Editing a nanobody against a GntR family regulator

The target, a GntR family transcriptional regulator from Actinomycetes (possibly a single domain of it): MDPGTRRIGSTSFGRLLGSWRPPDDRGLATALTDRVRLLVLDGRLPIGTRIPAERELAGTLDVSRTTVATAYEALRAD

The starting nanobody: QVQLQESGGGLVQAGGSLRLSCAASGYTISGYSMGWYRQAPGKEREFVAAISSRGDTAYADSVKGRFTISRDNAKNTVYLQMNSLKPEDTAVYYCAALRGLSPGDLYWGQGTQVTVSS

Predicted starting complex, target first:
């Protein structure tokens, strides 16, 4: 990892997210967005950390690319 | 411009309770995650509690079971109910709002003093 830049890999990010899915599997994009924000607020995901590409994370989490894209848009991550 | 205003702090005896409020203006909290932090003299600011837009919560281990974060979107306000207070809880308590993942997406209130006497 470059000095002064933090990145998290897709597998590691998936582990950090933990049990993020709602019990009824509804509103996945909102649930993912909310979980990421909680991780930032509680310090487990340092602010400014580069998160994985949308396609890569969608594969890791077994969700549609649209779900991840919608969450990333809400987070304003690229 | 996002502005956060904390209130409800004060002096309380150990074992007592306080409820902090954080009123937001300049945006609607309904789509945002909110948090409470605290800073004791000579210590770094530490996480206390957070609540997501859907109401999911997270707590620091030191406050679990004693503190409850909640939100009232109609009043654009977040609360921290603090029960079973200890002298170790003495700090300035700050409200925070998080929109995105960049440093500029984290907004802070001015803080409210909580002092717990033995």
């Amino acid at each position: 990892m470059d000095p002064g830049t933090r990145r998290i890999g897709s597998t590691s990010f998936g582990r950090l997210l933990g049990s993020w899915r709602p019990p009824d599997d509804r509103g996945l994009a909102t649930a993912l967005t909310d979980r990421v924000r909680l991780l930032v607020l509680d310090g487990r995901l340092p602010i400014g950390t580069r998160i994985p590409a949308e396609r890569e994370l969608a594969g890791t989490l077994d969700v549609s690319r649209t779900t991840v894209a919608t969450a990333y848009e809400a987070l304003r991550a690229d | 411009q996002v502005q956060l205003q904390e209130s409800g702090g004060g002096l309380v005896q150990a074992g007592g309770s306080l409820r902090l409020s954080c009123a937001a203006s300049g945006y609607t909290i309904s789509g945002y995650s909110m948090g409470w932090y605290r800073q004791a003299p000579g210590k770094e600011r530490e996480f206390v509690a957070a609540i997501s837009s859907r109401g999911d919560t997270a707590y620091a281990d030191s406050v679990k079971g004693r503190f409850t974060i909640s939100r009232d979107n109609a009043k654009n306000t977040v609360y921290l109910q603090m029960n079973s207070l200890k002298p170790e809880d003495t700090a300035v308590y700050y409200c925070a709002a998080l929109r995105g993942l960049s440093p500029g997406d984290l907004y802070w209130g001015q803080g409210t003093q909580v002092t717990v006497s033995s």

The site centers on a target helix carrying D34, R37, L38, V40, L41 and D42. Target L41 is surrounded by the binder's framework residues Y37 and F47, CDR2 residue A50 and CDR3 residue L98. CDR2 hydrogen-bonds to target D34, while the backbones of CDR1 and CDR3 hold target R37.

Numbering runs sequentially along each chain, without an antibody scheme. Edits are always to the binder, and each variant is made from and compared with the baseline, the best design so far. All structures and outcomes here are computed predictions, not measurements.

Q: Binder R54 lies against target T30, A31 and D34, L98 against target R37, V40 and L41, and P103 grazes target I47. What do R54N, L98E and P103Y do?

A: They are predicted to diminish binding greatly, and no reliable complex emerges. One likely cause is the cost of burying a charged glutamate against the nonpolar target V40 and L41.

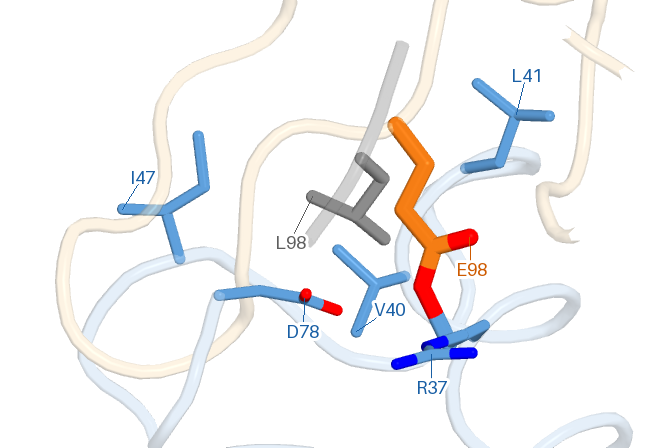
L98E, with the old side chain gray, the new one orange, and target R37, V40, L41 and I47 blue. In every panel, a dashed line is a polar contact in that particular model; the discussion ignores those that don't recur across predictions.

Q: Binder A50 and L98 both touch target L41. What if A50V and L98F enlarge them?

A: The result is a large predicted loss, with the binder's placement uncertain. Both positions stay hydrophobic, which suggests crowding around target L41.

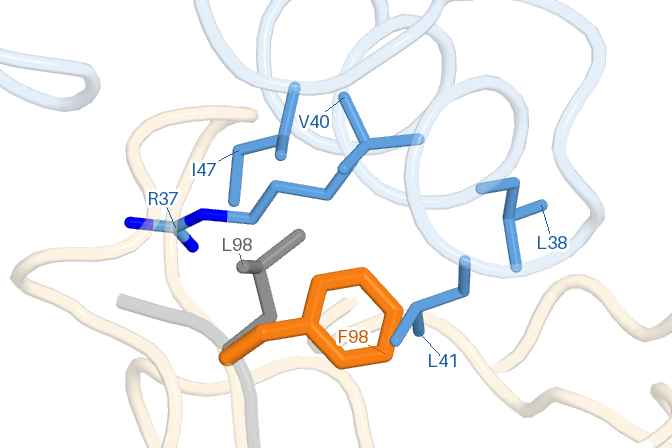
L98F overlaid on the baseline pose, with target R37, V40 and L41.

Q: What about A50T, next to target L41, together with S102A, where the CDR3 serine skims target I47?

A: The pair is expected to reduce affinity, and no dependable contacts can be assigned. Threonine's branched, polar side chain may suit the neighboring leucine less well than a methyl group does.

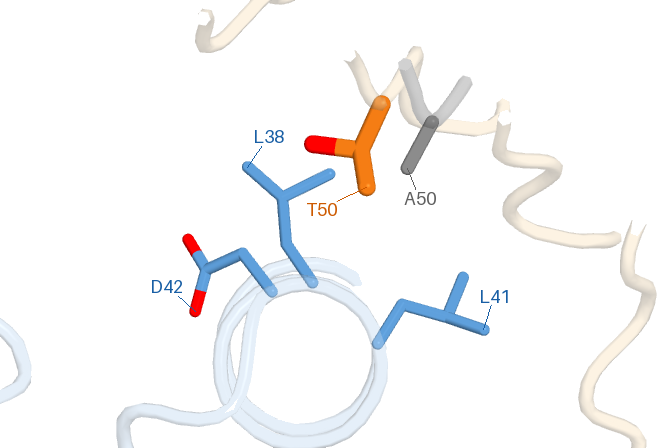
A50T beside target L38, L41 and D42.

Q: Binder M34 in CDR1 only brushes target L41, while A50 rests on it. How do M34L and A50L fare?

A: This variant is predicted to bind far worse and has no settled pose. Every larger residue so far at position 50 accompanies a loss, suggesting a tight space, though none is tested alone.

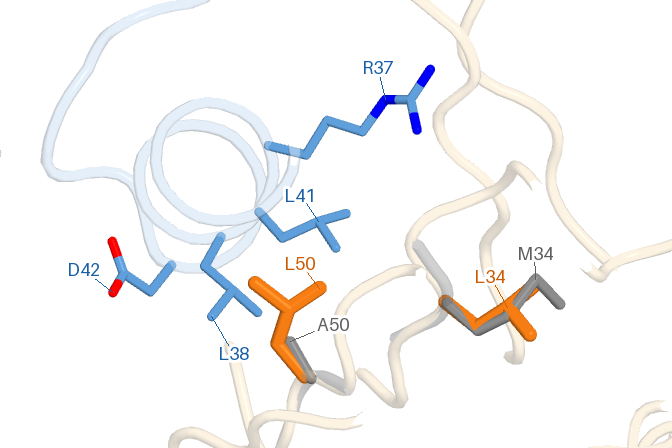
A50L and M34L overlaid on the baseline pose, with target R37, L38, L41 and D42.

Q: In CDR3, S102 lightly touches target I47, and L106 grazes target L41 and I47. What follows from S102F and L106Y?

A: The predicted effect is strongly negative, without a trustworthy bound structure. The rings may disturb the loop's shape, but such light original contacts leave the cause unclear.

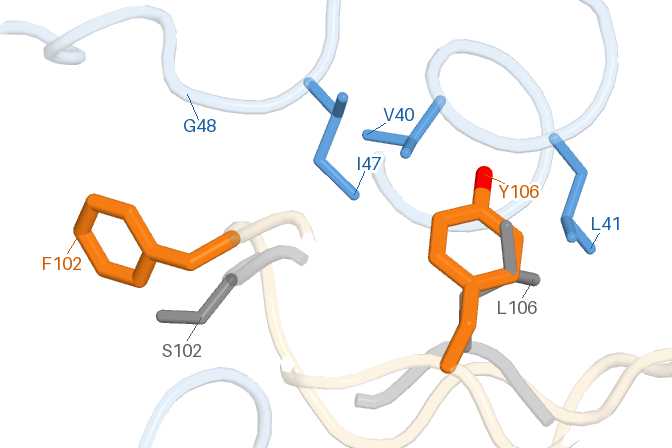
L106Y and S102F near target V40, L41, I47 and G48.

Q: Binder S33 sits against target R37, and G100 just reaches target L75. What happens with S33K and G100F?

A: Affinity is expected to fall sharply, and the binder cannot be placed reliably. Lysine would bring length and positive charge up against an arginine, and replacing glycine may restrict the CDR3 backbone.

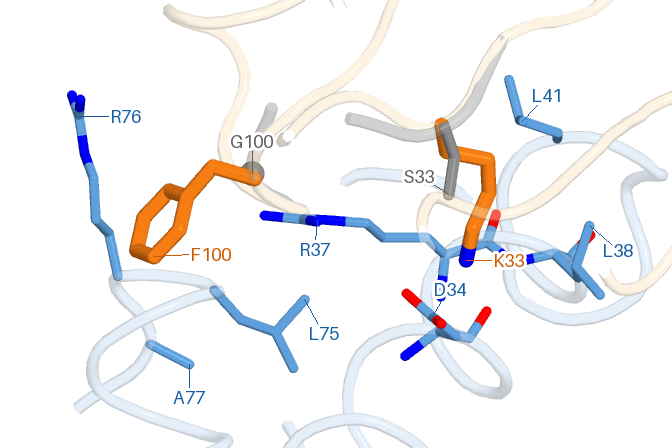
S33K and G100F overlaid on the baseline pose, with target D34, R37, L41 and L75.

Q: Binder L98 covers target R37, V40 and L41, and the backbone of R99 hydrogen-bonds to target R37. How do L98M and R99N compare?

A: They bring a large predicted loss and no clear binding geometry. Flexible methionine may fill the patch less snugly than leucine, or asparagine may shift the backbone that holds the target arginine.

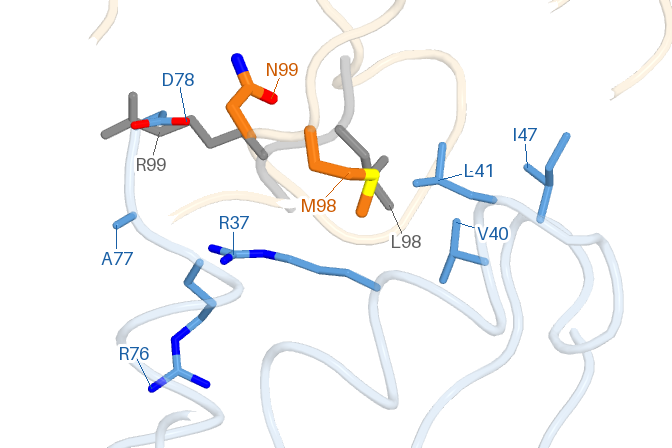
L98M and R99N with target R37, V40, L41 and A77.

Q: Binder Y32 has no lasting target contact, and R99 meets target R37 through its backbone. What is the effect of Y32R and R99E?

A: The variant is predicted to bind worse, with its pose unresolved. A glutamate near target R37 might look attractive, but the existing bond needs no side-chain charge, and the new arginine in CDR1 could offset any benefit.

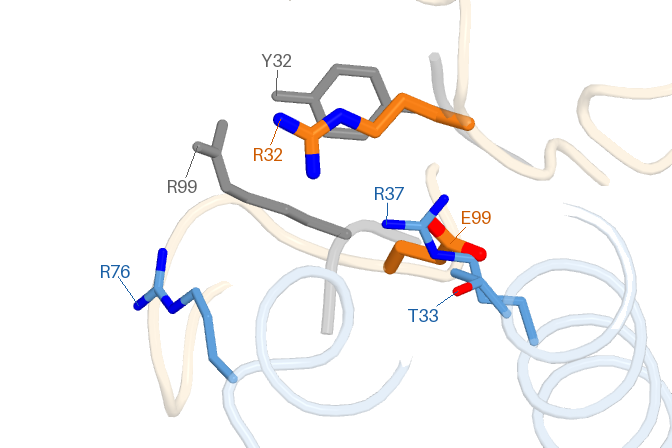
R99E and Y32R overlaid on the baseline pose, with target T33, R37 and R76.

Q: Binder S33 contacts target R37, D56 brushes target L38, and D105 has no steady partner on the target. What comes of S33V, D56Y and D105E?

A: Together they are expected to reduce affinity greatly, leaving no credible complex. Branched valine may be too wide beside the target helix, although the other edits could also be responsible.

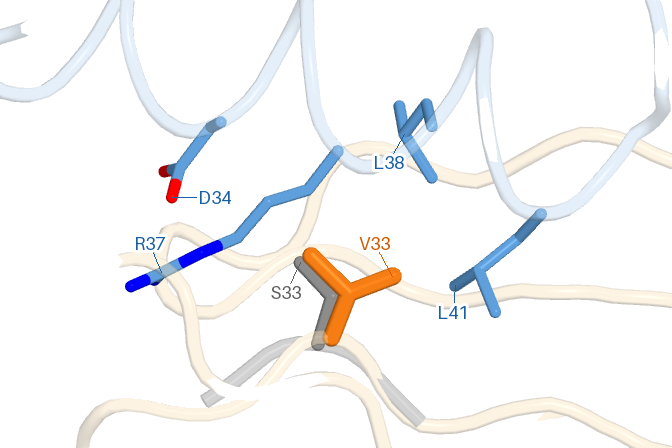
S33V overlaid on the baseline pose, with target D34, R37, L38 and L41.

Q: Binder R54 lies along target T30, A31 and D34, bonding to D34 through its backbone, while A58 grazes target D42 and S102 grazes target I47. What do R54S, A58E and S102R do?

A: They are predicted to boost binding greatly, and the variant becomes the baseline. S54 keeps the backbone bond to target D34 and adds one from its hydroxyl. E58 forms a salt bridge with target R44, despite lying near the like-charged target D42. R102 only skims target I47 and R76, so the new polar pairings in CDR2 seem the likelier explanation, though no edit is isolated.

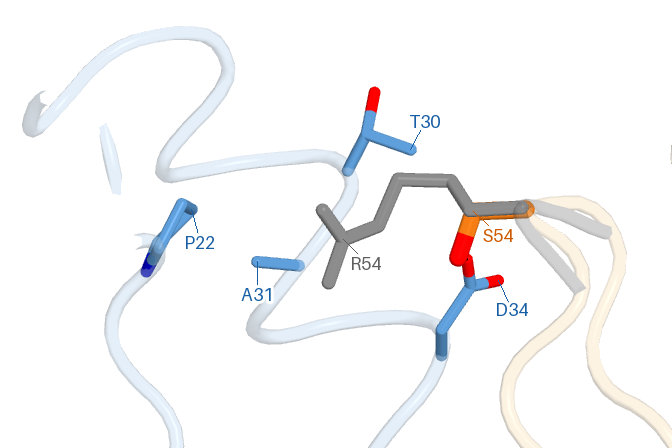
R54S beside target T30, A31 and D34.

Q: In this baseline, A50 still rests on target L41, and D105 lightly touches target R76. How do A50P and D105N fare?

A: The predicted effect is strongly negative, and the contacts become uncertain. Proline constrains the backbone and removes an amide hydrogen, which may distort the strand facing target L41.

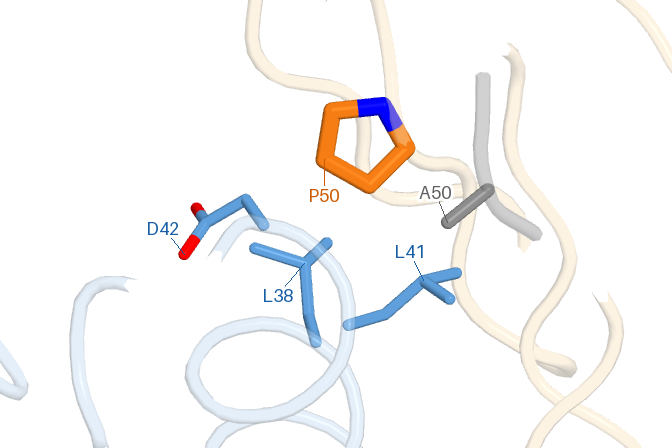
A50P with target L38, L41 and D42.

Q: Binder S33 touches target R37, and S52 nestles against target D34 and L38. What about S33T and S52F?

A: Binding is predicted to be far worse, with no convincing pose. Both serines lie close against the helix, where an added branch or a ring probably lacks room.

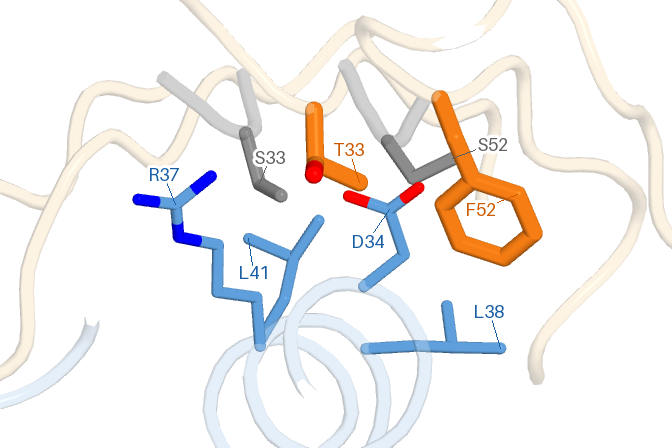
S52F and S33T facing target D34, R37, L38 and L41.

Q: Neither T28 nor Y32 in CDR1 keeps steady contact with the target. What happens with T28S and Y32F?

A: There is a predicted gain, and both edits join the baseline. The new residues make no steady target contact either, so direct contacts do not explain it. Binder R99 is no longer close to the like-charged target R37, which may indicate an indirect benefit.

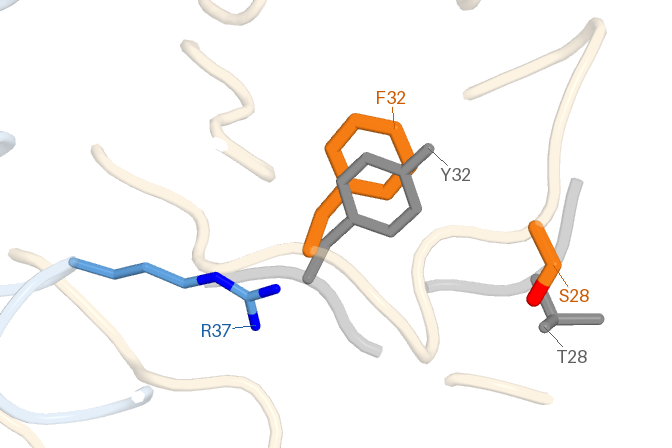
Y32F and T28S, shown with target R37.

Q: Binder S33 lies against target R37, whereas G104 has no persistent target contact. What do S33A and G104S bring?

A: They are expected to enhance affinity and are carried into the baseline. A33 keeps the contact with target R37 and also meets target L41, while S104 still has no steady contact. Dropping the hydroxyl plausibly gives a small, nonpolar surface that suits the leucine, though S104 could contribute through loop shape.

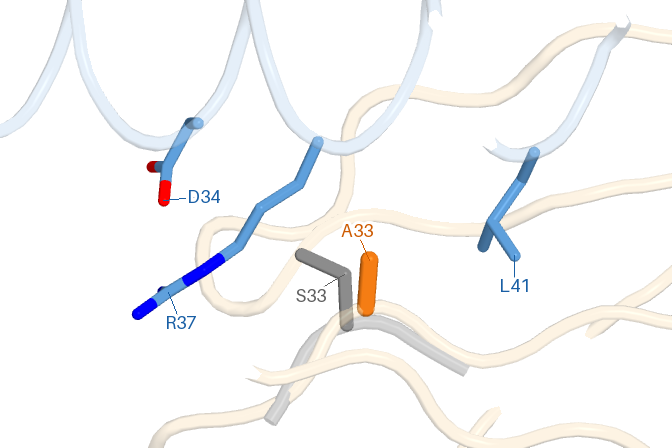
S33A beside target D34, R37 and L41.

Q: Binder E58 now forms salt bridges with target R35 and R44 and leans on target L38, while L98 spans target R37, V40 and L41. How do E58T and L98I compare?

A: They are predicted to diminish binding, so the baseline stands. T58 loses the salt bridges and only brushes target L38 and D42. I98 keeps target V40 and L41 but gives up R37. These losses apparently outweigh a new salt bridge between binder D105 and target R76.

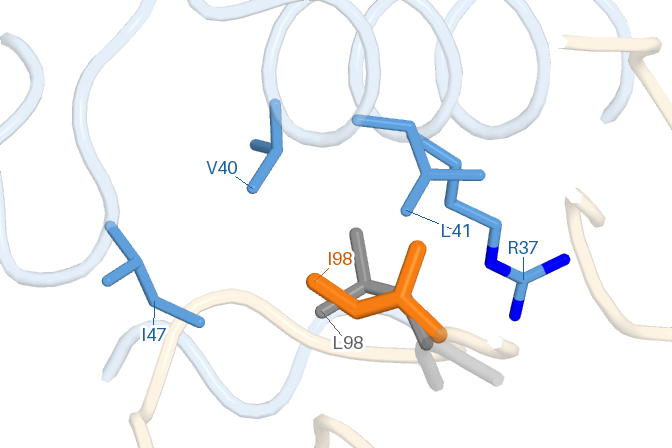
L98I with target R37, V40, L41 and I47.

Q: Binder I51 grazes target L38. Binder L101 rests on target I51 and L75 and makes backbone-to-backbone hydrogen bonds with target G48 and L75. What follows from I51T and L101P?

A: A large predicted loss follows, with no reliable placement. Proline cannot donate a backbone hydrogen bond and offers less nonpolar reach than leucine, so it probably undermines both roles of position 101.

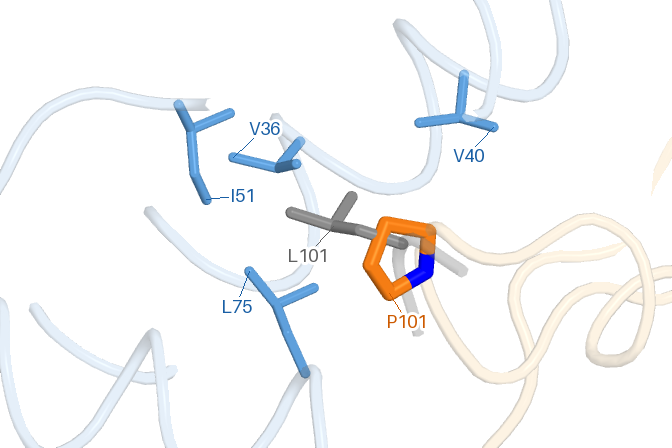
L101P among target V36, V40, I51 and L75.

Q: Binder A33 and L98 each contact target R37 and L41, and L98 also touches target V40. What is the effect of A33M and L98W?

A: Affinity is expected to drop steeply, and the bound arrangement is undetermined. The larger side chains likely overfill the space against the helix.

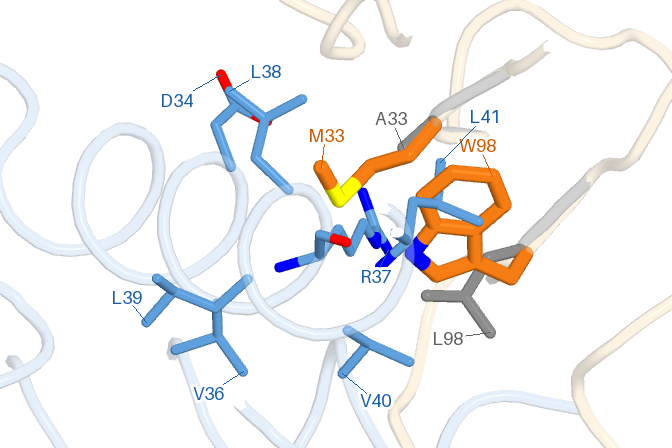
L98W and A33M overlaid on the baseline pose, with target R37, L38, V40 and L41.

Q: Binder S54 hydrogen-bonds to target D34, R99 bonds to target R37 and touches target A77, and L101 engages target G48, I51 and L75. What do S54G, R99P and L101N do?

A: The variant is predicted to bind far worse and yields no dependable complex. Glycine removes a bonding hydroxyl, proline may bend CDR3, and asparagine puts a polar group on a hydrophobic patch. Any of these could contribute.

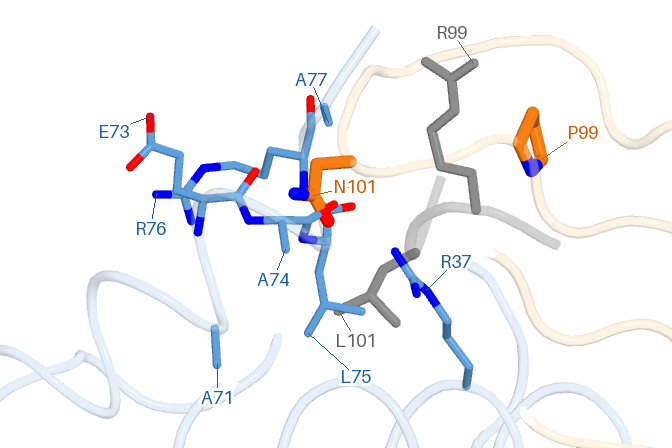
L101N and R99P overlaid on the baseline pose, with target R37, A74, L75 and A77.

The best design overall carries T28S, Y32F, S33A, R54S, A58E, S102R and G104S. Its interface is modelled with confidence, and it is predicted to bind far better than the starting nanobody.

Its sequence: QVQLQESGGGLVQAGGSLRLSCAASGYSISGFAMGWYRQAPGKEREFVAAISSSGDTEYADSVKGRFTISRDNAKNTVYLQMNSLKPEDTAVYYCAALRGLRPSDLYWGQGTQVTVSS

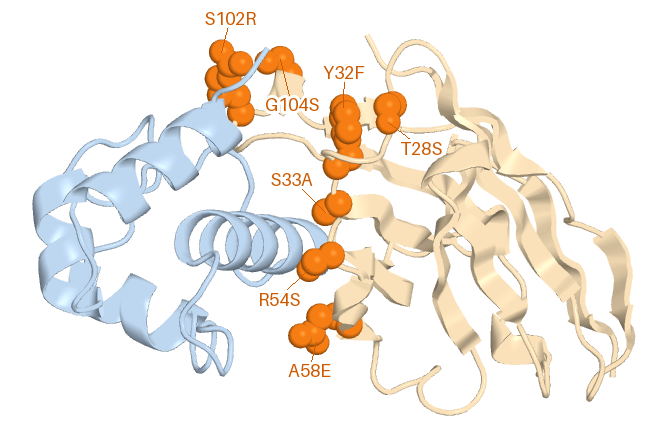
The final complex, with the target pale blue, the binder pale orange, and side chains that differ from the start as orange spheres.

The predictions favor a close fit around target L41, built from binder Y37 and F47, small alanines at 33 and 50, and leucine at 98. Binder L101 extends the hydrophobic contact to target I51 and L75 while pairing with the target backbone, and L106 covers target I47. Around this core, they favor small hydroxyl-bearing residues at binder positions 52 to 54 facing target D34, glutamate at 58 facing target R35 and R44, and backbones at 31 and 99 placed to hydrogen-bond with target R37.

Because the edits come in groups, each single-position preference is an inference. With that limit, the predictions argue against added bulk at binder positions 33, 50 and 52, replacing L98 even with a similar residue, proline at 50, 99 or 101, a polar side chain at 101, and giving up the negative charge at 58.